Designing a minibinder against a bacterial response regulatory domain-containing protein

Target sequence: METIGKVLLVEAKKCDREVLPKLLKCLGFQTIVAENTEEALSLLKSNEGNKIDAILLSVEILNTNALDLIEWLRKRHKDDEIIISSCEPLDELLCNTLGVAFVQKPITNFKTIDIALSNAILNRKARSQK

Starting binder sequence: GKKLTERELIRAAIRLAVVNRKAAELRRKAKKKEKELERAVKRVLRKIKYALLNLKKMSAEEAEKLIDEIEKEAKELEKAMKKYEKKYQ

Backbone model:
């Protein structure tokens, strides 16, 4: 209730799953964590899914099962609410093709991720009817 | 032919993302060990870039053919890398 918003973090690497929620909490975000696309879809389809404002995906979770996840997300979230993180520069073209946001790994500039998530959530709130 | 639907575009993009990760990993391994393999992986990476830049303009048939070719080439390079690693272990 007293956070900027709720972020679904989908991250295959255990160390990032341990570190990123703490970083995001310090920046004012609440997080729900999934380690793969199946868990992410289960969470999104649950009651908790209605409360998710933005999604941060590591590119490593994109596999054959990710089609349903990406399609599900794009039906319910705007382009800036879906953020893919990757170490590979070519994946920025992937994000442009998919119509989603991109963040370069490693996430060492906390302002970049803070701005991306904050803008996505504020824009989402502005689209809500009064 | 017909252009890709949104679902087909997403599927194609995911396939390219998967092969890009494999190619990037192969490039890092090849760079340390074998120039010929590194050059071959760089060619695959260029094809991936071309595919990503042009997916929205391609017919579904053209995209499928190109992505199949890229995936096959990456798989053959992965096999070549594994043979090299076993031989020189």
């Amino acid at each position: 209730m007293e956070t900027i918003g709720k972020v679904l973090l989908v991250e295959a690497k255990k160390c990032d799953r341990e570190v990123l929620p703490k970083l995001l909490k310090c920046l004012g975000f609440q997080t729900i964590v999934a380690e793969n696309t199946e868990e992410a879809l289960s969470l999104l389809k649950s009651n908790e899914g209605n409360k998710i404002d933005a999604i941060l995906l590591s590119v490593e979770i994109l596999n054959t099962n990710a089609l349903d996840l990406i399609e599900w997300l794009r039906k319910r979230h705007k382009d800036d609410e879906i953020i893919i993180s990757s170490c590979e520069p070519l994946d920025e073209l992937l994000c442009n093709t998919l119509g989603v946001a991109f963040v370069q790994k490693p996430i060492t500039n906390f302002k970049t991720i803070d701005i991306a998530l904050s803008n996505a959530i504020l824009n989402r709130k502005a689209r809500s009817q009064k | 032919g017909k252009k890709l639907t949104e679902r087909e575009l997403i599927r194609a993009a995911i396939r390219l993302a998967v092969v890009n990760r494999k190619a990037a990993e192969l490039r890092r391994k090849a760079k340390k060990k074998e120039k010929e393999l590194e050059r071959a992986v760089k060619r695959v990476l260029r094809k991936i870039k071309y595919a990503l830049l042009n997916l929205k303009k391609m017919s579904a048939e053209e995209a499928e053919k190109l992505i199949d070719e890229i995936e096959k080439e990456a798989k053959e390079l992965e096999k070549a890398m594994k043979k090299y690693e076993k031989k020189y272990q």

All structures and effects described here are computed, and none has been confirmed by experiment.

The first candidate carries R21Q. In the binder's first helix, Arg21 lies against target Val59 and Glu60 and hydrogen-bonds to the backbone of Val59 and Leu62. The mutation is predicted to be tolerated, with no gain, so the parent sequence stands. Gln21 keeps both interactions with Val59 and adds a hydrogen bond to target Asn63, suggesting that a neutral hydrogen-bond donor can stand in for the charged one.

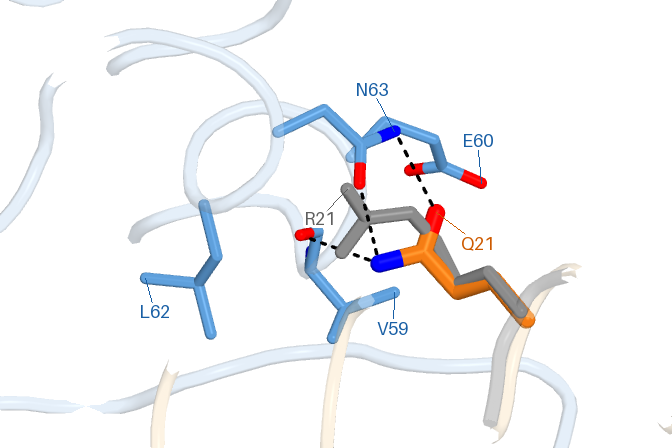
R21Q beside target Val59, Glu60, Leu62 and Asn63, with the old side chain gray, the new one orange and target residues blue. These views use one predicted model apiece and draw its polar contacts as dashes; the text goes by what most predictions agree on, which may be fewer bonds.

The next candidate combines E6N, A17M and R21K. Binder Glu6 forms a salt bridge with target Arg74, Ala17 rests on target Leu94, and Arg21 holds the target backbone. Together the mutations are predicted to impair binding severely, and no reliable complex emerges. Lost charge pairing, crowding by methionine and the different hydrogen bonding of lysine are all possible causes.

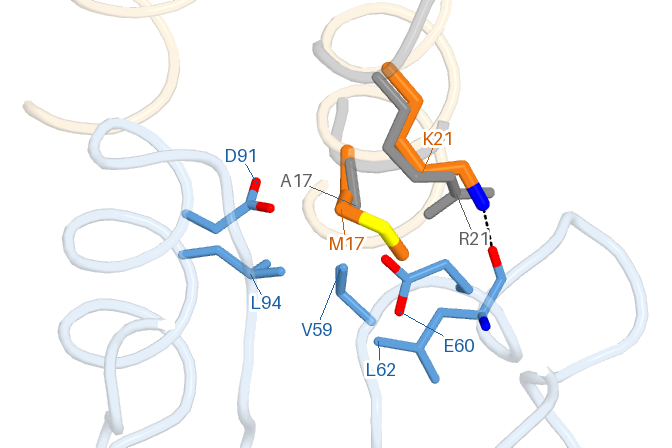
A17M and R21K near target Val59, Glu60, Leu62, Asp91 and Leu94.

R21Y, R28M and L53I alter Arg21, the salt bridge from Arg28 to target Glu88, and the second-helix contact between Leu53 and target Leu93. This candidate is expected to be a much weaker binder. Its placement is uncertain, so no single mutation can be blamed, although removing two arginines may be costly beside an acidic surface.

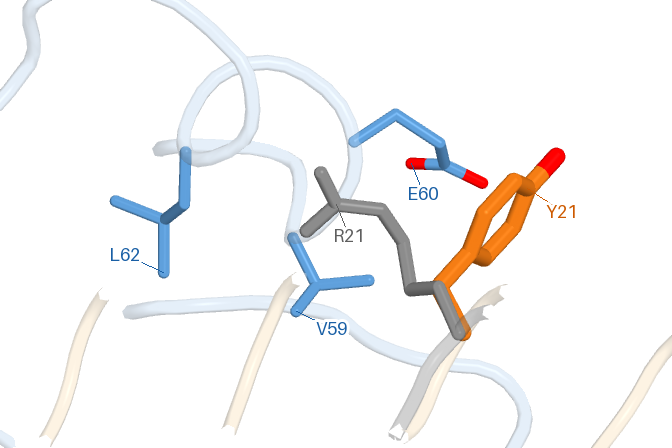
R21Y with target Val59, Glu60 and Leu62.

L9Y and A13Q enlarge two first-helix residues. Leu9 only grazes target Thr97, while Ala13 sits against target Leu98. The pair is predicted to be damaging and is dropped. The model cannot place this binder with confidence, but one possibility is that glutamine is too large and polar for the space beside Leu98.

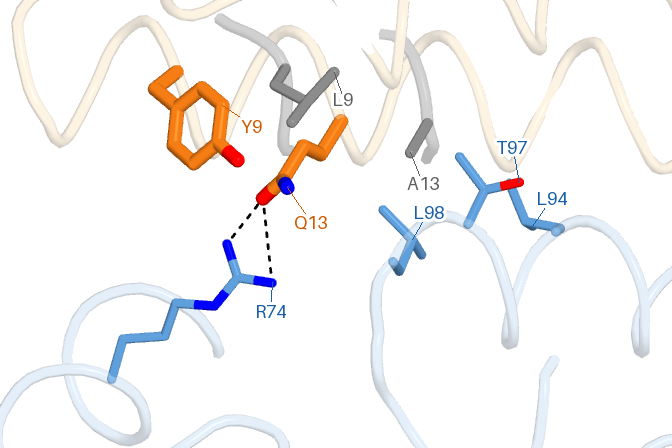
A13Q and L9Y facing target Arg74, Leu94, Thr97 and Leu98.

N20L replaces an asparagine that touches target Leu90 and hydrogen-bonds to target Asp91. The mutation is predicted to improve binding and enters the parent sequence. Leu20 lies against target Leu90 and Glu88, and binder Lys49 gains contact with Leu93. Binder Arg21 gives up Glu60 and its backbone hydrogen bonds for a salt bridge to Asp91. Covering Leu90 with a nonpolar side chain is probably worth more than the exposed hydrogen bond it replaces.

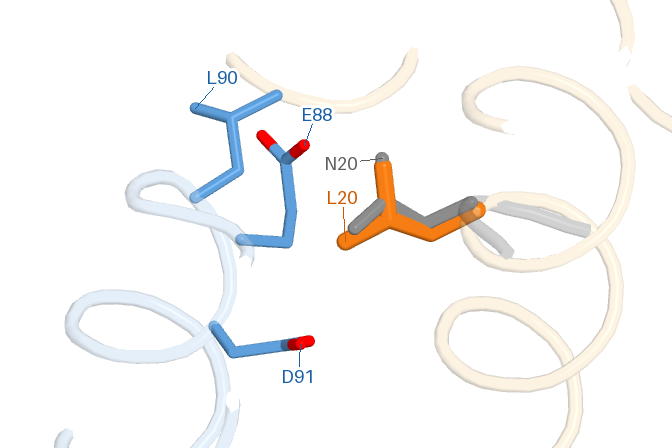
N20L among target Glu88, Leu90 and Asp91.

R21Q is now made in the new parent sequence, where Arg21 touches target Val59 and pairs with Asp91. Predicted binding is essentially unchanged, and the mutation is not kept. Gln21 again hydrogen-bonds to Asn63 and the Val59 backbone, while binder Leu9 leaves target Thr97. The two polar arrangements appear to be of similar value.

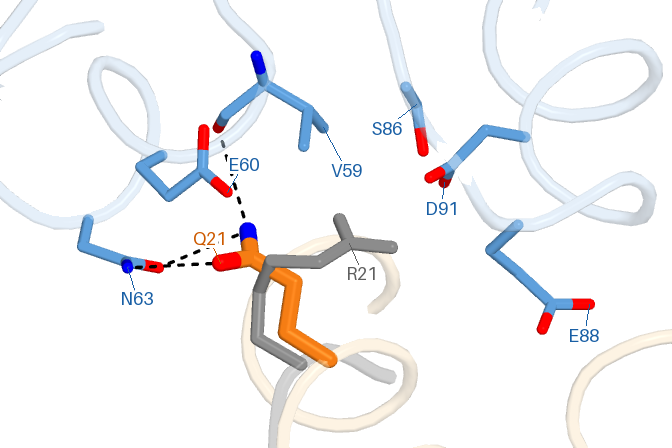
R21Q with target Val59, Glu60, Asn63, Ser86, Glu88 and Asp91.

Another candidate joins R21Q with E6D and V41I. Glu6 pairs with target Arg74 and Arg21 with target Asp91, whereas Val41, in the second helix, has no lasting target contact. The combination is predicted to be advantageous, and all three mutations are carried forward. Asp6 keeps the salt bridge, Gln21 bonds as before, and Ile41 stays off the target. Binder Ile10 gains contact with Glu71 and Arg74. Since R21Q alone is neutral, the gain presumably involves one or both of its companions, perhaps through a closer seating of the first helix.

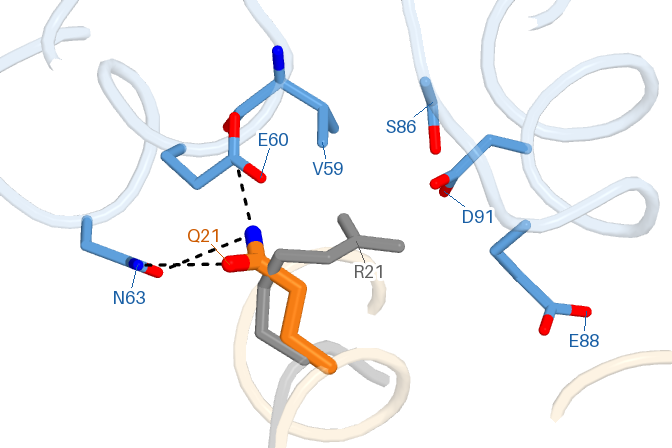
R21Q shown against target Val59, Glu60, Asn63, Ser86, Glu88 and Asp91.

L20K and L52F replace two leucines. Leu20 covers target Glu88 and Leu90, while Leu52 nestles against target Leu93 and Leu94 and makes a backbone hydrogen bond to Thr97. A far weaker binder is expected. Lys20 still touches Leu90 and pairs with Asp91, and Phe52 keeps both leucine contacts but loses the hydrogen bond. The binder's salt bridges to target Arg74 and Asp68 also break. Either mutation could be shifting the binder, and the new ion pair evidently does not compensate.

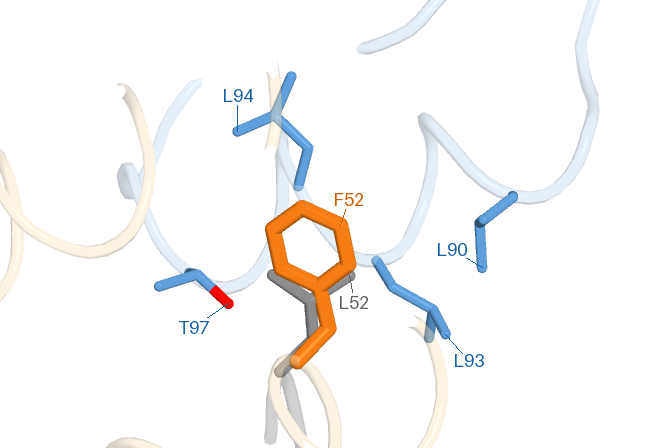
L52F beside target Leu90, Leu93, Leu94 and Thr97.

Y84L changes a third-helix tyrosine with no persistent target contact. It is predicted to be highly damaging, leaving no dependable binding geometry. Interface contacts do not explain this, though the aromatic ring may help hold the binder's own helices together.

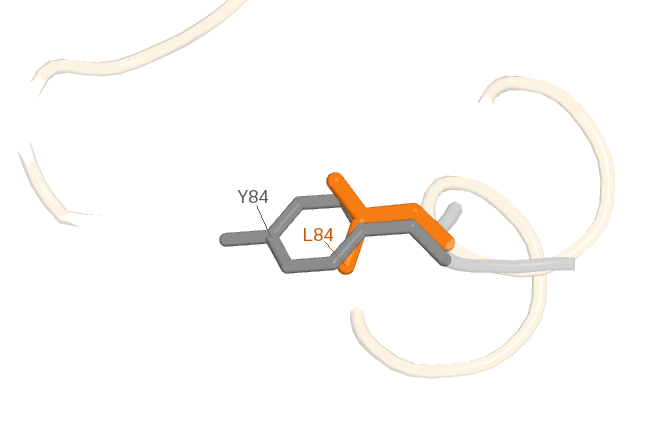
Y84L laid onto the parent complex, with no target residue close enough to draw.

R11V, A13E and Q21K all fall in the first helix. Arg11 leans on target Leu67, Ala13 on Leu98, and Gln21 bonds to Val59 and Asn63. The set is predicted to impair binding greatly, and the position of the binder becomes uncertain. A carboxylate beside Leu98 is a plausible liability, since burying a charge is costly, but the other mutations may contribute.

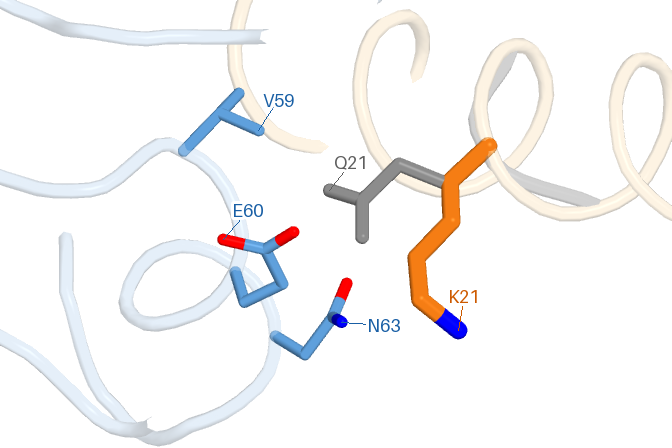
Q21K laid onto the parent complex near target Val59, Glu60 and Asn63.

L53E and K57E put acids in the second helix, where Leu53 touches target Leu93 and Lys57 makes no regular target contact. Both are predicted to be tolerated together, without benefit, and the parent sequence is retained. Glu53 still touches Leu93, and Glu57 remains free. Position 53 probably lies at the rim, where glutamate can pack with its methylene groups and leave its charge in water.

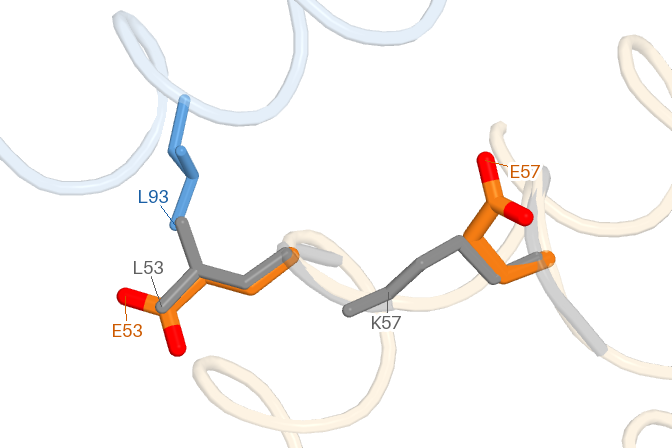
L53E and K57E with target Leu93.

D6Y, A13L and R27S replace the partners of target Arg74, Leu98 and Glu88, respectively. The candidate is expected to bind much more weakly and has no well-defined complex. Two salt bridges lose their binder side chains, which may suffice as an explanation. Still, every candidate that enlarges Ala13, whether with a polar or a nonpolar residue, fares worse, hinting at limited room.

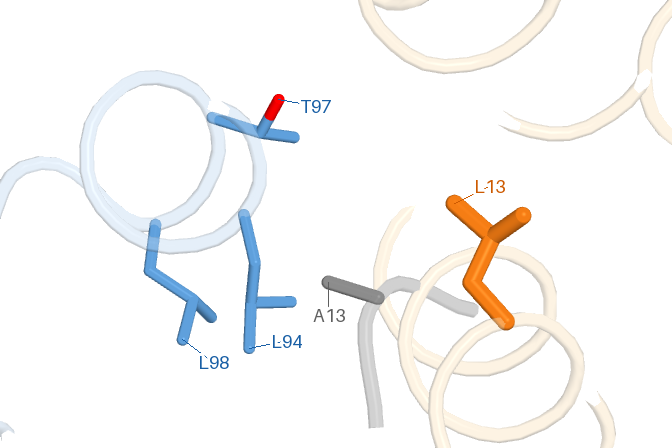
A13L laid onto the parent complex beside target Leu94, Thr97 and Leu98.

R7K exchanges one basic residue for another. Arg7 lies across target Leu67 and Glu71 and forms salt bridges with both Asp68 and Glu71. The mutation is predicted to impair binding. Lys7 merely brushes Glu71, binder Asp6 loses Arg74, and binder Ile10 loses Glu71. Charge alone seems insufficient here, probably because the longer reach and broad guanidinium group of arginine are needed to engage both acids.

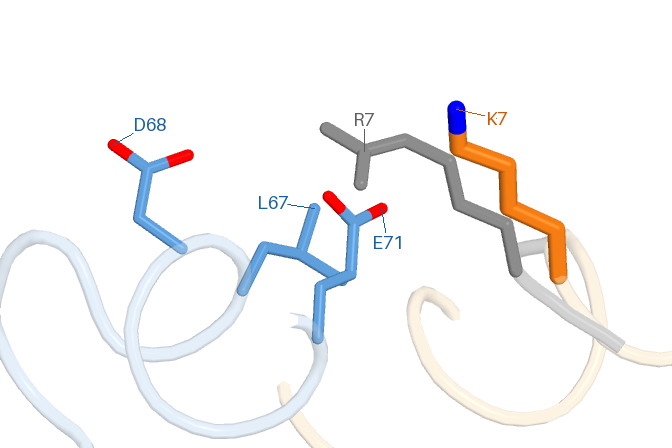
R7K facing target Leu67, Asp68 and Glu71.

L52N puts a polar group in place of the leucine that meets target Leu93, Leu94 and Thr97. The effect is predicted to be severely damaging. Asn52 retains only Leu93, and the distant contacts of binder Asp6 with Arg74 and Ile10 with Glu71 disappear. Leucine appears to be an anchor whose nonpolar surface suits this patch in a way that a short amide cannot.

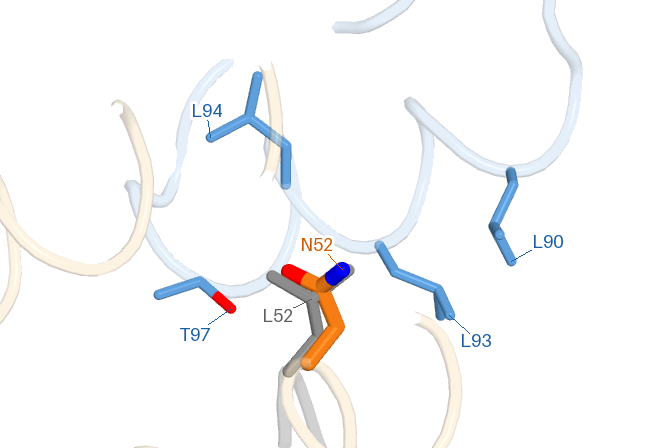
L52N with target Leu90, Leu93, Leu94 and Thr97.

R11K and L20E alter the residue resting on target Leu67 and the one covering target Glu88 and Leu90. This candidate is expected to be a weaker binder. Lys11 keeps Leu67 and Glu20 keeps Leu90, but the new carboxylate sits close to target Glu88 and Asp91. Binder Arg7 also loses Asp68, and Leu52 its hydrogen bond to Thr97. Repulsion between the acids is a likely cause, although R11K is not tested separately.

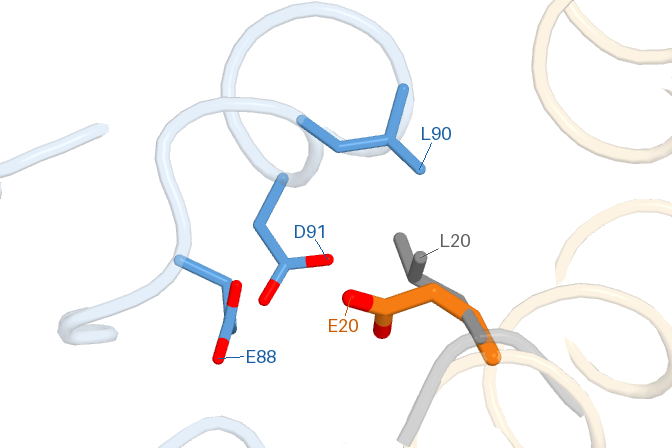
L20E among target Glu88, Leu90 and Asp91.

L20A trims the same leucine, which contacts target Glu88 and Leu90, to a methyl group. Binding is predicted to be impaired. Ala20 scarcely reaches Leu90, and new contacts from binder Ala24 and Arg28 to Glu88 do not make up the loss. Position 20 seems to need enough nonpolar bulk to cover Leu90, consistent with the advantage of leucine over asparagine.

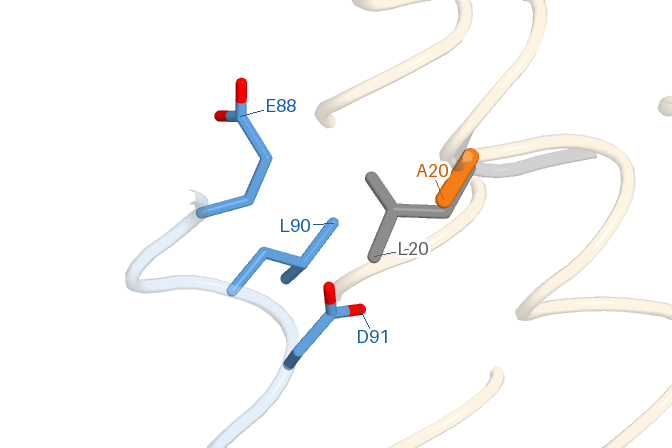
L20A beside target Glu88, Leu90 and Asp91.

R7H and K49Q replace the arginine that pairs with target Asp68 and Glu71 and a lysine that lies on target Leu90. The pair is predicted to be damaging. His7 makes only a hydrogen bond to Glu71, and binder Asp6 and Ile10 lose contacts, whereas Gln49 touches both Leu90 and Leu93. Given the result with R7K, the missing arginine is the more probable cause.

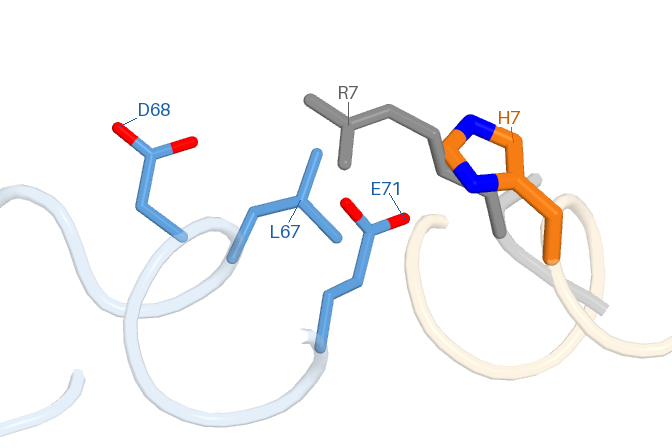
R7H with target Leu67, Asp68 and Glu71.

Q21S shortens the side chain that hydrogen-bonds to target Asn63 and the Val59 backbone. A weaker binder is expected. Ser21 holds no consistent contact with the target, and the salt bridge from binder Asp6 to Arg74 is lost. Serine can form hydrogen bonds but is apparently too short to span a gap that glutamine and arginine both cross.

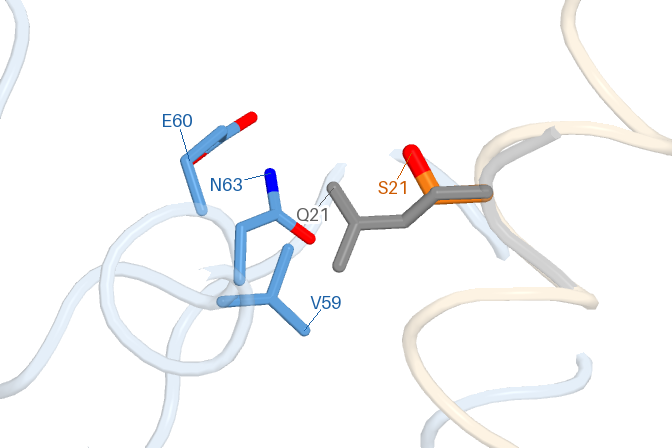
Q21S near target Val59, Glu60 and Asn63.

E38R and Y88R change binder residues in the second and third helices, neither of which stays in contact with the target. The pair is predicted to improve binding substantially and is adopted. Neither arginine forms a lasting target contact, so the interface does not explain the gain. Added positive charge might complement the acidic site from a distance, or the binder's fold might be better supported.

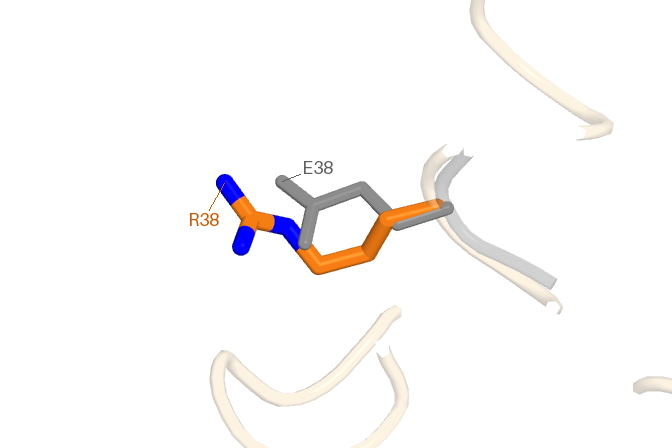
E38R, with no target residue near enough to be drawn.

This candidate is the best overall. It carries E6D, N20L, R21Q, E38R, V41I and Y88R, has a confidently modelled interface, and is expected to be a much stronger binder than the starting design.

Final binder sequence: GKKLTDRELIRAAIRLAVVLQKAAELRRKAKKKEKELRRAIKRVLRKIKYALLNLKKMSAEEAEKLIDEIEKEAKELEKAMKKYEKKRQ

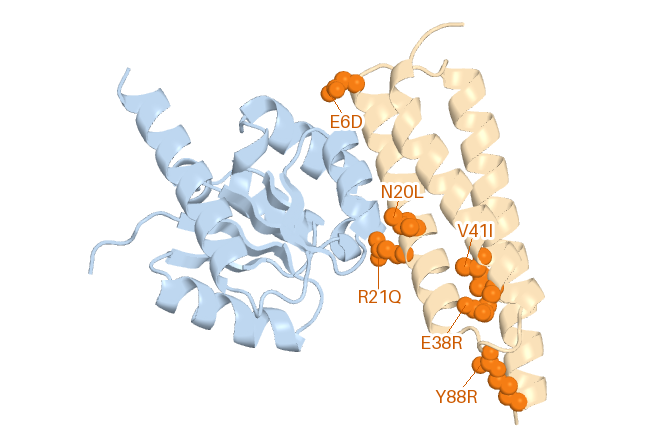
The whole final complex, with the target pale blue, the binder pale orange and side chains that differ from the start as orange spheres.

Against this target, the predictions favor a nonpolar center bordered by well-matched polar groups. Leucine at binder position 52 suits target Leu93 and Leu94, and leucine at 20 covers target Leu90. Binder Ile10 and Ile14 lie on the surface around target Leu67, though neither is varied. Alanine seems the safer choice at 13 and 17, facing Leu98 and Leu94, but larger residues are tested there only alongside other mutations. At the border, the predictions favor arginine at 7 for Asp68 and Glu71, an acid at 6 for Arg74, and glutamine or arginine at 21 to reach the region around Val59. Position 53 accepts glutamate.

The predictions disfavor lysine or histidine at 7, alanine or a charged residue at 20, serine at 21, and asparagine or possibly phenylalanine at 52. Binder positions away from the target matter too, with Tyr84 best preserved and arginines at 38 and 88 favored as a pair.